# Redesigning a nanobody against ribosomal protein bS20

The target is small ribosomal subunit protein bS20 from an Alphaproteobacteria bacterium.

Target sequence: MADHKSALKRIRQTKVRTARNKDRISRIRTFIKKFISSLGSKDANATFKAAQSEIQRGVTKGVLHKNTAGRKISRLNKMLKASEVK

Starting nanobody, numbered sequentially along the chain: QVQLQESGGGLVQAGGSLRLSCAASGRTYSIYYWGWYRQAPGKERELVATITNGGTPKYADSVRGRFTIARDNAKNTVYLQMNSLNPEDTAVYYCNAYAWNERTLEVDTYWGQGTQVTVSS

Predicted starting complex, target first:
Amino acid sequence: MADHKSALKRIRQTKVRTARNKDRISRIRTFIKKFISSLGSKDANATFKAAQSEIQRGVTKGVLHKNTAGRKISRLNKMLKASEVK
Amino acid sequence: QVQLQESGGGLVQAGGSLRLSCAASGRTYSIYYWGWYRQAPGKERELVATITNGGTPKYADSVRGRFTIARDNAKNTVYLQMNSLNPEDTAVYYCNAYAWNERTLEVDTYWGQGTQVTVSS
């Protein structure tokens, strides 16, 4: 029979972890949105690096798989290159 | 999947005007960036104008003051108004759109087939 205290502890820890992961996904979304809004401007390189960094932190914190993060960064870089005025 | 279709190209005299349209159809991804590019024979494709949701339009130096990009988000359509055309504007014009699903953070890039603009002297 499962220990009542152990069950409550697992519920509390899952709730904290879920909230932390949601906050990190929201932060990544915000940085991607900033980069997308900056496409074609002089700020695009800086916002790209910031979005890349936040996506990589998602991997470090276990919110994103490494391969998923790599694909997202690659697609953002492709957008940056396509948006550059020559 | 999103499909882009350009229209409005054609033959025009120097000094004239054309309005290009690009309509998106297909899946309901949010389009957040539109671009117009052009490619003249023997040249690399170049960026002409861009616009984002809520962002200020941006233009290549060669077209600033003559071309205007505008969007109609309700119709998923972007326009390029081209005024004071000269023979150097002759090219195939391509519409480009970036769409993303904010829930999954997936981003995709789409291109149209192109529309020919020919400016005669």

All structures and binding outcomes here are computed predictions, untested by experiment.

Step 1. Problem: What does T52I, in the binder's CDR2, do to the starting design? Solution: Predicted affinity falls. The binder's Thr52 only grazes target Ile36 and Ser37, and with isoleucine there the nanobody cannot be placed reliably. The larger side chain or the missing hydroxyl may be responsible. The starting design is kept.

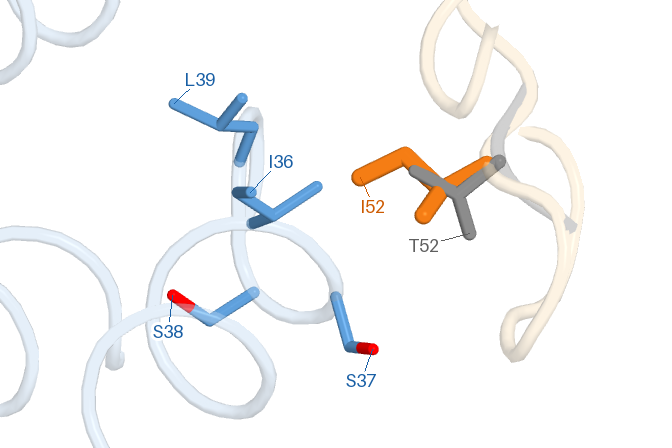
T52I overlaid on the earlier pose near target Ile36, Ser37 and Leu39, with the old side chain gray, the new one orange and target residues blue. These views use one predicted model apiece and draw its polar contacts as dashes; the description keeps to bonds found in a majority of the models.

Step 2. Problem: How does the binder fare with Y33S in CDR1 and Y98F in CDR3? Solution: It underperforms in silico, and both are dropped. Binder Tyr33 rests against target Leu39 and Ser83, while binder Tyr98 meets Leu39 and Met79 and hydrogen-bonds to the Met79 backbone. The variant has no dependable pose. It lacks one aromatic ring and the hydroxyl of the other, and either loss could matter.

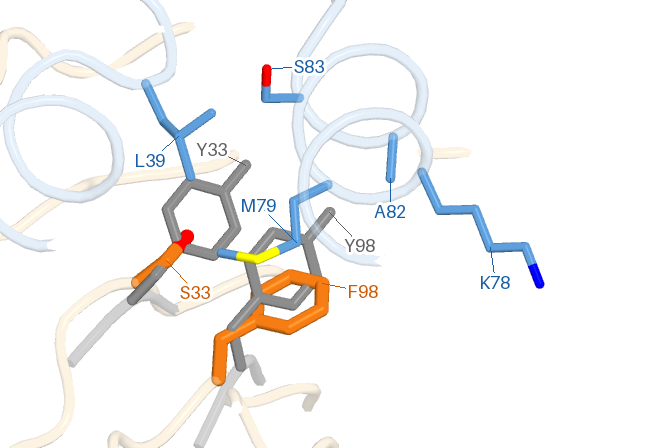
Y33S and Y98F beside target Leu39, Met79 and Ser83.

Step 3. Problem: What about Y32A in CDR1 together with Y98I? Solution: Predicted affinity holds about level, so the starting design stays. Binder Tyr32 lies against target Ile36 and Met79, whereas alanine only brushes Ile36. Binder Ile98 still touches Met79 but gives up Leu39 and the hydrogen bond. Elsewhere, some packing is lost, and binder Lys58 gains a hydrogen bond to the target's Ser37 backbone. Neither tyrosine appears essential.

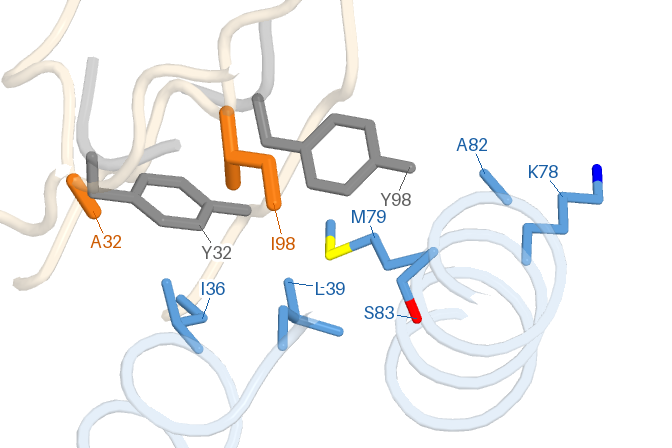
Y32A and Y98I with target Ile36, Leu39 and Met79.

Step 4. Problem: What follows from combining Y33W with Y98P and E102D in CDR3? Solution: The predicted effect is roughly neutral, and none is kept. Binder Trp33 trades target Ser83 for Ile36 and Ser37, retains Leu39 and hydrogen-bonds to its backbone. Binder Pro98 touches only Met79, and Asp102 preserves the salt bridge to target Arg29. The larger ring at 33 may make up for the smaller residue at 98.

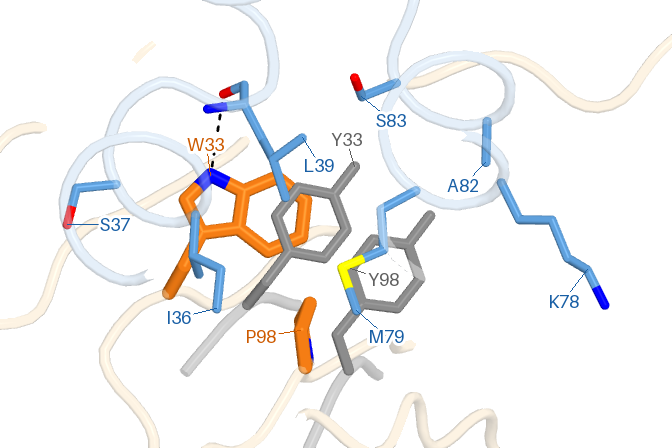
Y33W and Y98P with target Ile36, Ser37, Leu39 and Met79.

Step 5. Problem: What happens when E106D shortens an acidic side chain in CDR3? Solution: Predicted affinity rises, making this the best design so far. Like the glutamate, binder Asp106 forms salt bridges with target Lys72 and Arg75. Binder Lys58 also gains a hydrogen bond to the Ser37 backbone, and binder Tyr98 reaches Ile36. Aspartate may supply the same charge with less flexibility, or let the loop settle differently.

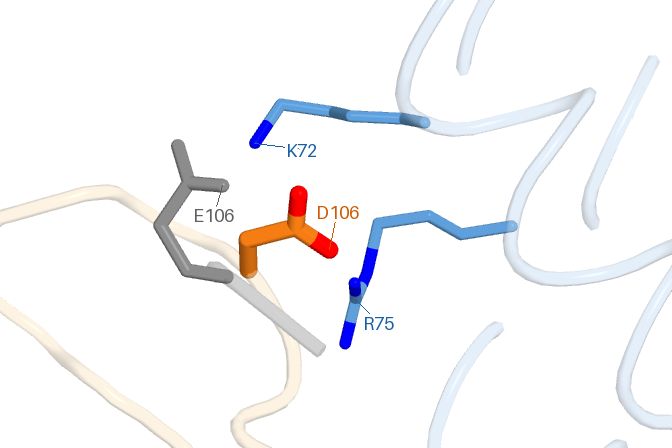
E106D with target Lys72 and Arg75.

Step 6. Problem: How does this new design respond to Y33A, Y98S and D106Y? Solution: The variant is expected to be a much weaker binder and is discarded. It removes the rings that cover target Ile36, Leu39 and Met79, along with the charge that pairs with Lys72 and Arg75. No trustworthy pose emerges. Losing hydrophobic packing and salt bridges together probably costs too much, though their shares cannot be separated.

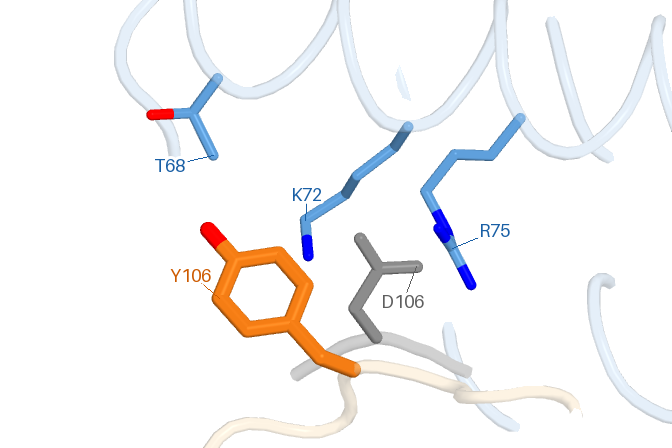
D106Y overlaid on the earlier pose, near target Thr68, Lys72 and Arg75.

Step 7. Problem: What is the effect of Y32F and Y98F with L105S in CDR3? Solution: Performance in silico is about the same, so the best design so far stands. Binder Phe32 keeps target Lys33 and adds Ile36, while Phe98 holds on to target Ile36 and Met79. Binder Ser105 loses Ile25 but retains the hydrogen bond to Lys72, which comes from its backbone. Both tyrosine hydroxyls seem dispensable here.

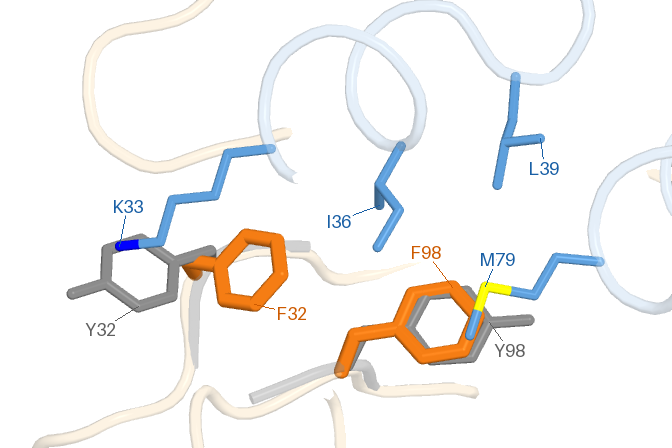
Y32F and Y98F against target Lys33, Ile36, Leu39 and Met79.

Step 8. Problem: What does Y98M do on its own? Solution: Predicted affinity falls sharply, and tyrosine stays. Binder Tyr98 sits against target Ile36 and Met79, but methionine finds no lasting partner. The nanobody shifts, breaking contacts between its Tyr33, Glu44 and Leu47 and the target's Leu39, Lys86 and Ser83, respectively. Since isoleucine and proline are tolerated in combinations, the trouble may be methionine's flexible, unbranched chain more than the loss of aromaticity.

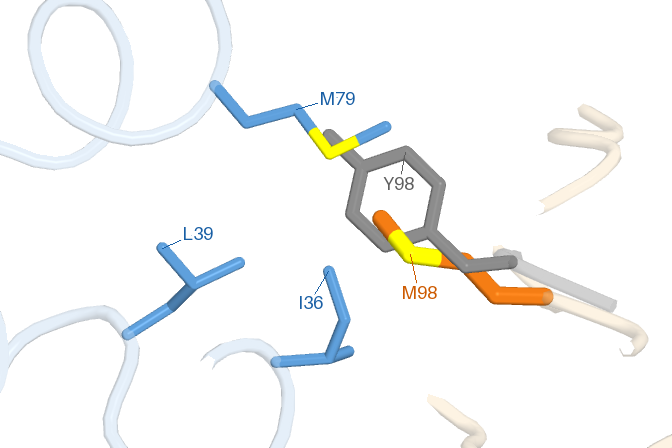
Y98M near target Ile36, Leu39 and Met79.

Step 9. Problem: How does W100F, a smaller aromatic residue in CDR3, compare? Solution: It outperforms the best design so far in silico and is carried forward. Binder Phe100 keeps tryptophan's contacts with target Arg29, Ile32 and Lys33 and adds Ile36. Nearby, binder Glu102 gains packing and a backbone hydrogen bond with Arg29, plus a salt bridge to Lys33. The smaller ring may seat the loop better on this helix, outweighing losses that include the bridge from binder Asp106 to Arg75.

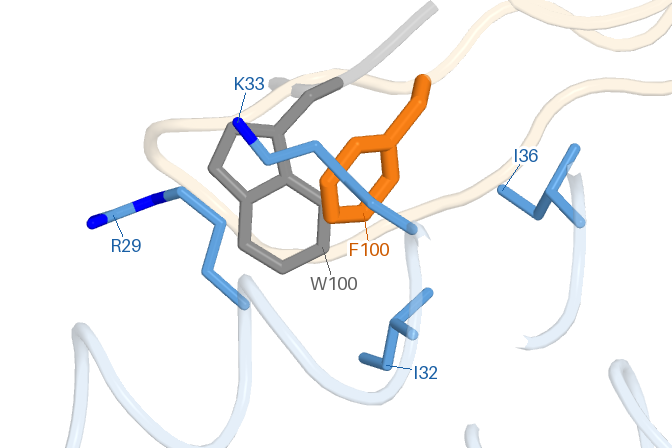
W100F with target Arg29, Ile32, Lys33 and Ile36.

Step 10. Problem: What comes of T50S in CDR2 combined with Y98F and L105W? Solution: The predicted effect is strongly negative, and all are dropped. Binder Ser50 loses threonine's faint contact with target Leu39, while Phe98 keeps target Leu39 and Met79. Binder Leu105 touches Ile28, Arg29 and Lys72; tryptophan adds Ile25 and Leu64 but loses the backbone hydrogen bond to Lys72. Other contacts come and go. Bulk at 105 may disturb the loop, but the contacts do not explain so large a drop.

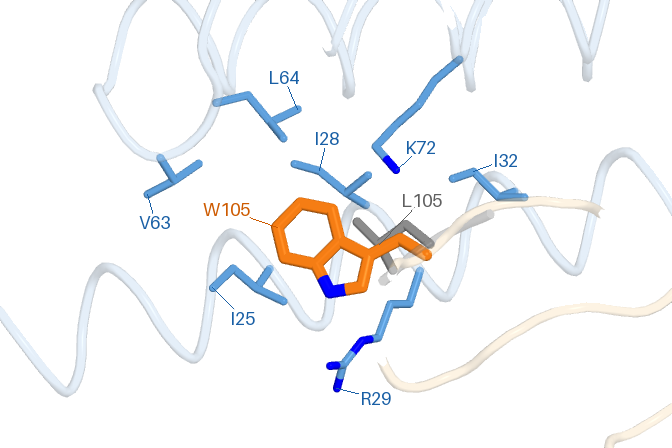
L105W among target Ile25, Ile28, Arg29, Leu64 and Lys72.

Step 11. Problem: Where do Y32N and the CDR3 substitutions E102V and T109L lead? Solution: This variant is expected to be a weaker binder and is set aside. Binder Asn32 loses target Lys33 and scarcely reaches Ile36. Binder Val102 still holds Arg29 but cannot form the Lys33 salt bridge, and Leu109 lacks threonine's hydrogen bond to target Arg75. The bond from binder Leu105 to Lys72 also disappears. Poorer pairing with the target's basic residues is a plausible cause.

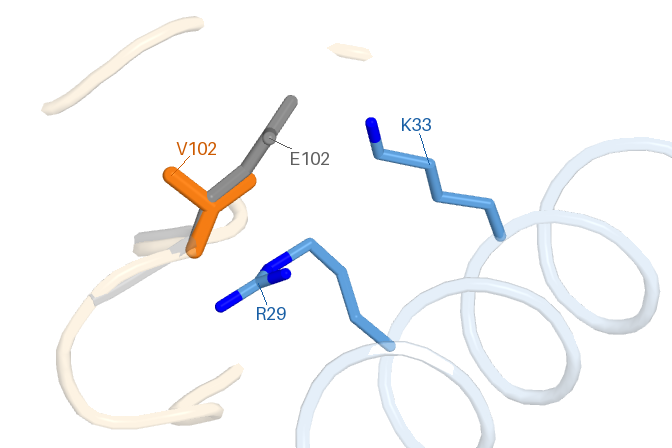
E102V beside target Arg29 and Lys33.

Step 12. Problem: What if L105W is paired with Y32D? Solution: The pair underperforms in silico and is not kept. Binder Trp105 again reaches target Ile25 and Leu64, this time with the Lys72 hydrogen bond intact, and binder Asp106 regains Arg75. However, binder Asp32 loses Lys33 and only skims Ile36, while Phe100 and Lys58 let go of target Ile36 and Ser37, respectively. The gains may come at the expense of the fit around Ile36.

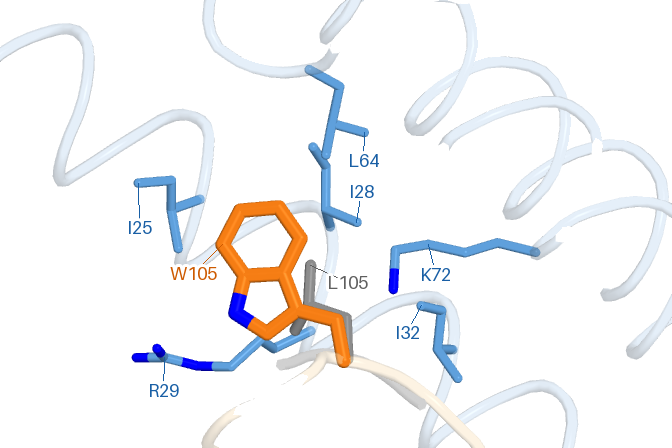
L105W with target Ile25, Ile28, Ile32, Leu64 and Lys72.

Step 13. Problem: How do T50A, Y98L and E102Q act together? Solution: Predicted affinity is essentially unchanged, and the best design so far remains. Binder Ala50 loses a marginal contact with target Leu39, and Leu98 exchanges target Leu39 for Ile36 while keeping Met79. Binder Gln102 preserves the Arg29 contacts and replaces the Lys33 salt bridge with a hydrogen bond, which suggests that a neutral polar group can serve there.

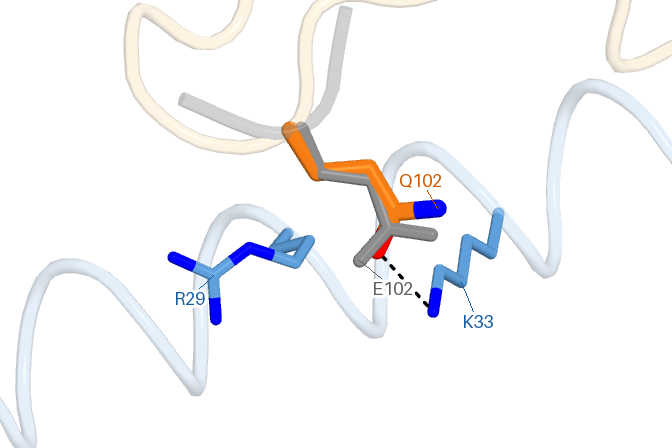
E102Q beside target Arg29 and Lys33.

Step 14. Problem: What do the neighboring substitutions L105Y and D106Q do? Solution: Predicted affinity falls steeply, so neither is adopted. Beforehand, binder Leu105 nestles against target Ile28, Arg29 and Lys72, and binder Asp106 pairs with Lys72. Afterward, the nanobody's placement is too uncertain to read contacts from. The added bulk, the lost charge or both could be responsible.

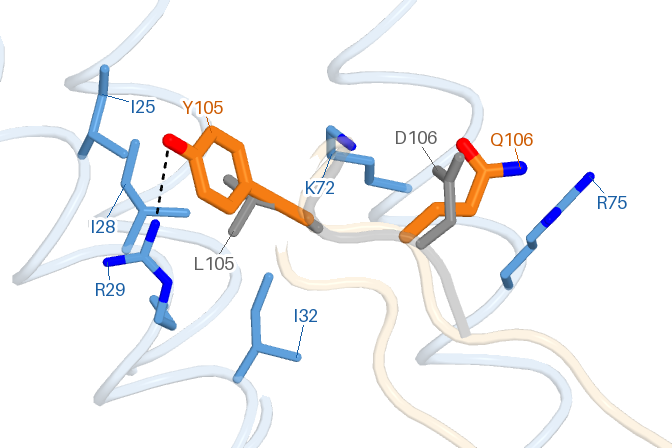
L105Y and D106Q near target Ile28, Arg29, Lys72 and Arg75.

Step 15. Problem: What does the single substitution F100L change? Solution: The predicted effect is negative, and phenylalanine stays. Binder Phe100 spans target Arg29, Ile32, Lys33 and Ile36, whereas leucine reaches only Lys33. Binder Tyr32 gains a hydrogen bond to Lys33, but binder Lys58 loses its bond to Ser37. A flat ring apparently covers this helix face better than a branched aliphatic chain.

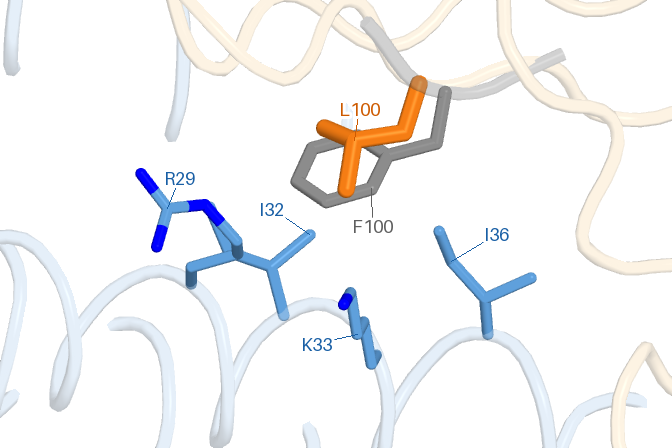
F100L with target Arg29, Ile32, Lys33 and Ile36.

Step 16. Problem: How does the binder respond to G54D and K58H in CDR2? Solution: It is expected to be a stronger binder and becomes the best design so far. Binder His58 gives up lysine's hydrogen bond to the target's Ser37 backbone but lies against Gly40 as well as Ser41. Position 54 has no persistent target contact before or after. The compact histidine ring may suit this target loop, although neither substitution is tested alone.

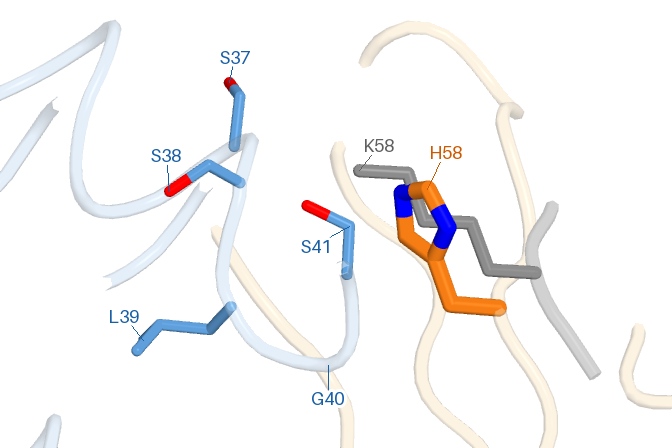
K58H alongside target Ser37, Gly40 and Ser41.

Step 17. Problem: What results from Y32A together with N53S and P57I in CDR2? Solution: Predicted affinity rises, and all three are kept. Binder Ala32 retains target Ile36 and loses Lys33, while positions 53 and 57 still make no stable contact. The gains appear nearby: binder Thr52 settles against Ile36, and binder Asp54 and His58 hydrogen-bond to Ser37, the latter to its backbone. Together, the substitutions may let CDR2 sit closer to the helix.

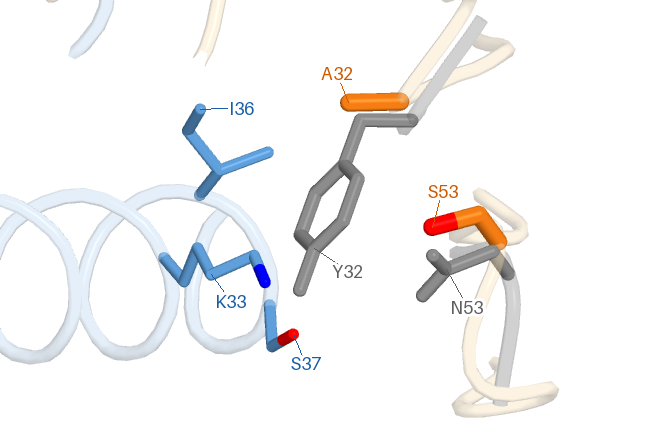
Y32A and N53S near target Lys33, Ile36 and Ser37.

The best design overall comes from step 17 and carries Y32A, N53S, G54D, P57I, K58H, W100F and E106D. Its interface is modelled with confidence, and it is expected to be a much stronger binder than the starting nanobody.

Final sequence: QVQLQESGGGLVQAGGSLRLSCAASGRTYSIAYWGWYRQAPGKERELVATITSDGTIHYADSVRGRFTIARDNAKNTVYLQMNSLNPEDTAVYYCNAYAFNERTLDVDTYWGQGTQVTVSS

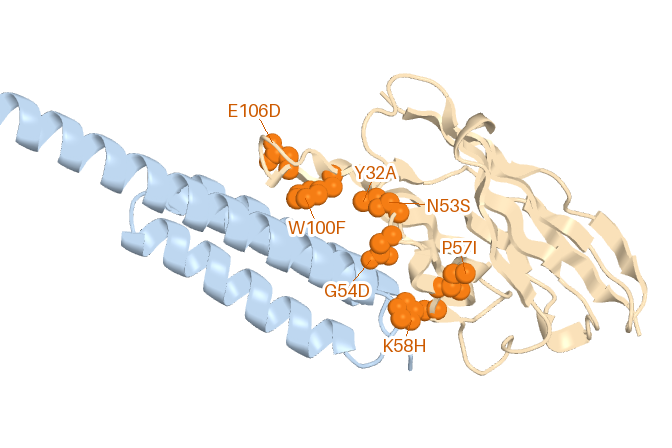
The whole final complex, with the target pale blue, the binder pale orange and side chains that differ from the start as orange spheres.

Against this target, the predictions favor a binder that covers the hydrophobic surface at Ile32, Ile36, Leu39 and Met79 and pairs with the basic residues around it. The clearest preferences come from single substitutions in the binder: phenylalanine over tryptophan or leucine at 100, aspartate over glutamate at 106, and threonine over isoleucine at 52. Combined substitutions suggest an aromatic residue at 33, a cyclic or branched hydrophobic residue at 98, and an acid or glutamine at 102, facing target Arg29 and Lys33. Alanine suffices at 32, and binder Asp54 and His58 appear to suit the target stretch from Ser37 to Ser41.

The predictions disfavor methionine at binder position 98. On the less certain evidence of combinations, they also argue against small residues at 33, asparagine or aspartate at 32, bulky aromatics at 105 and removing the negative charge at 106.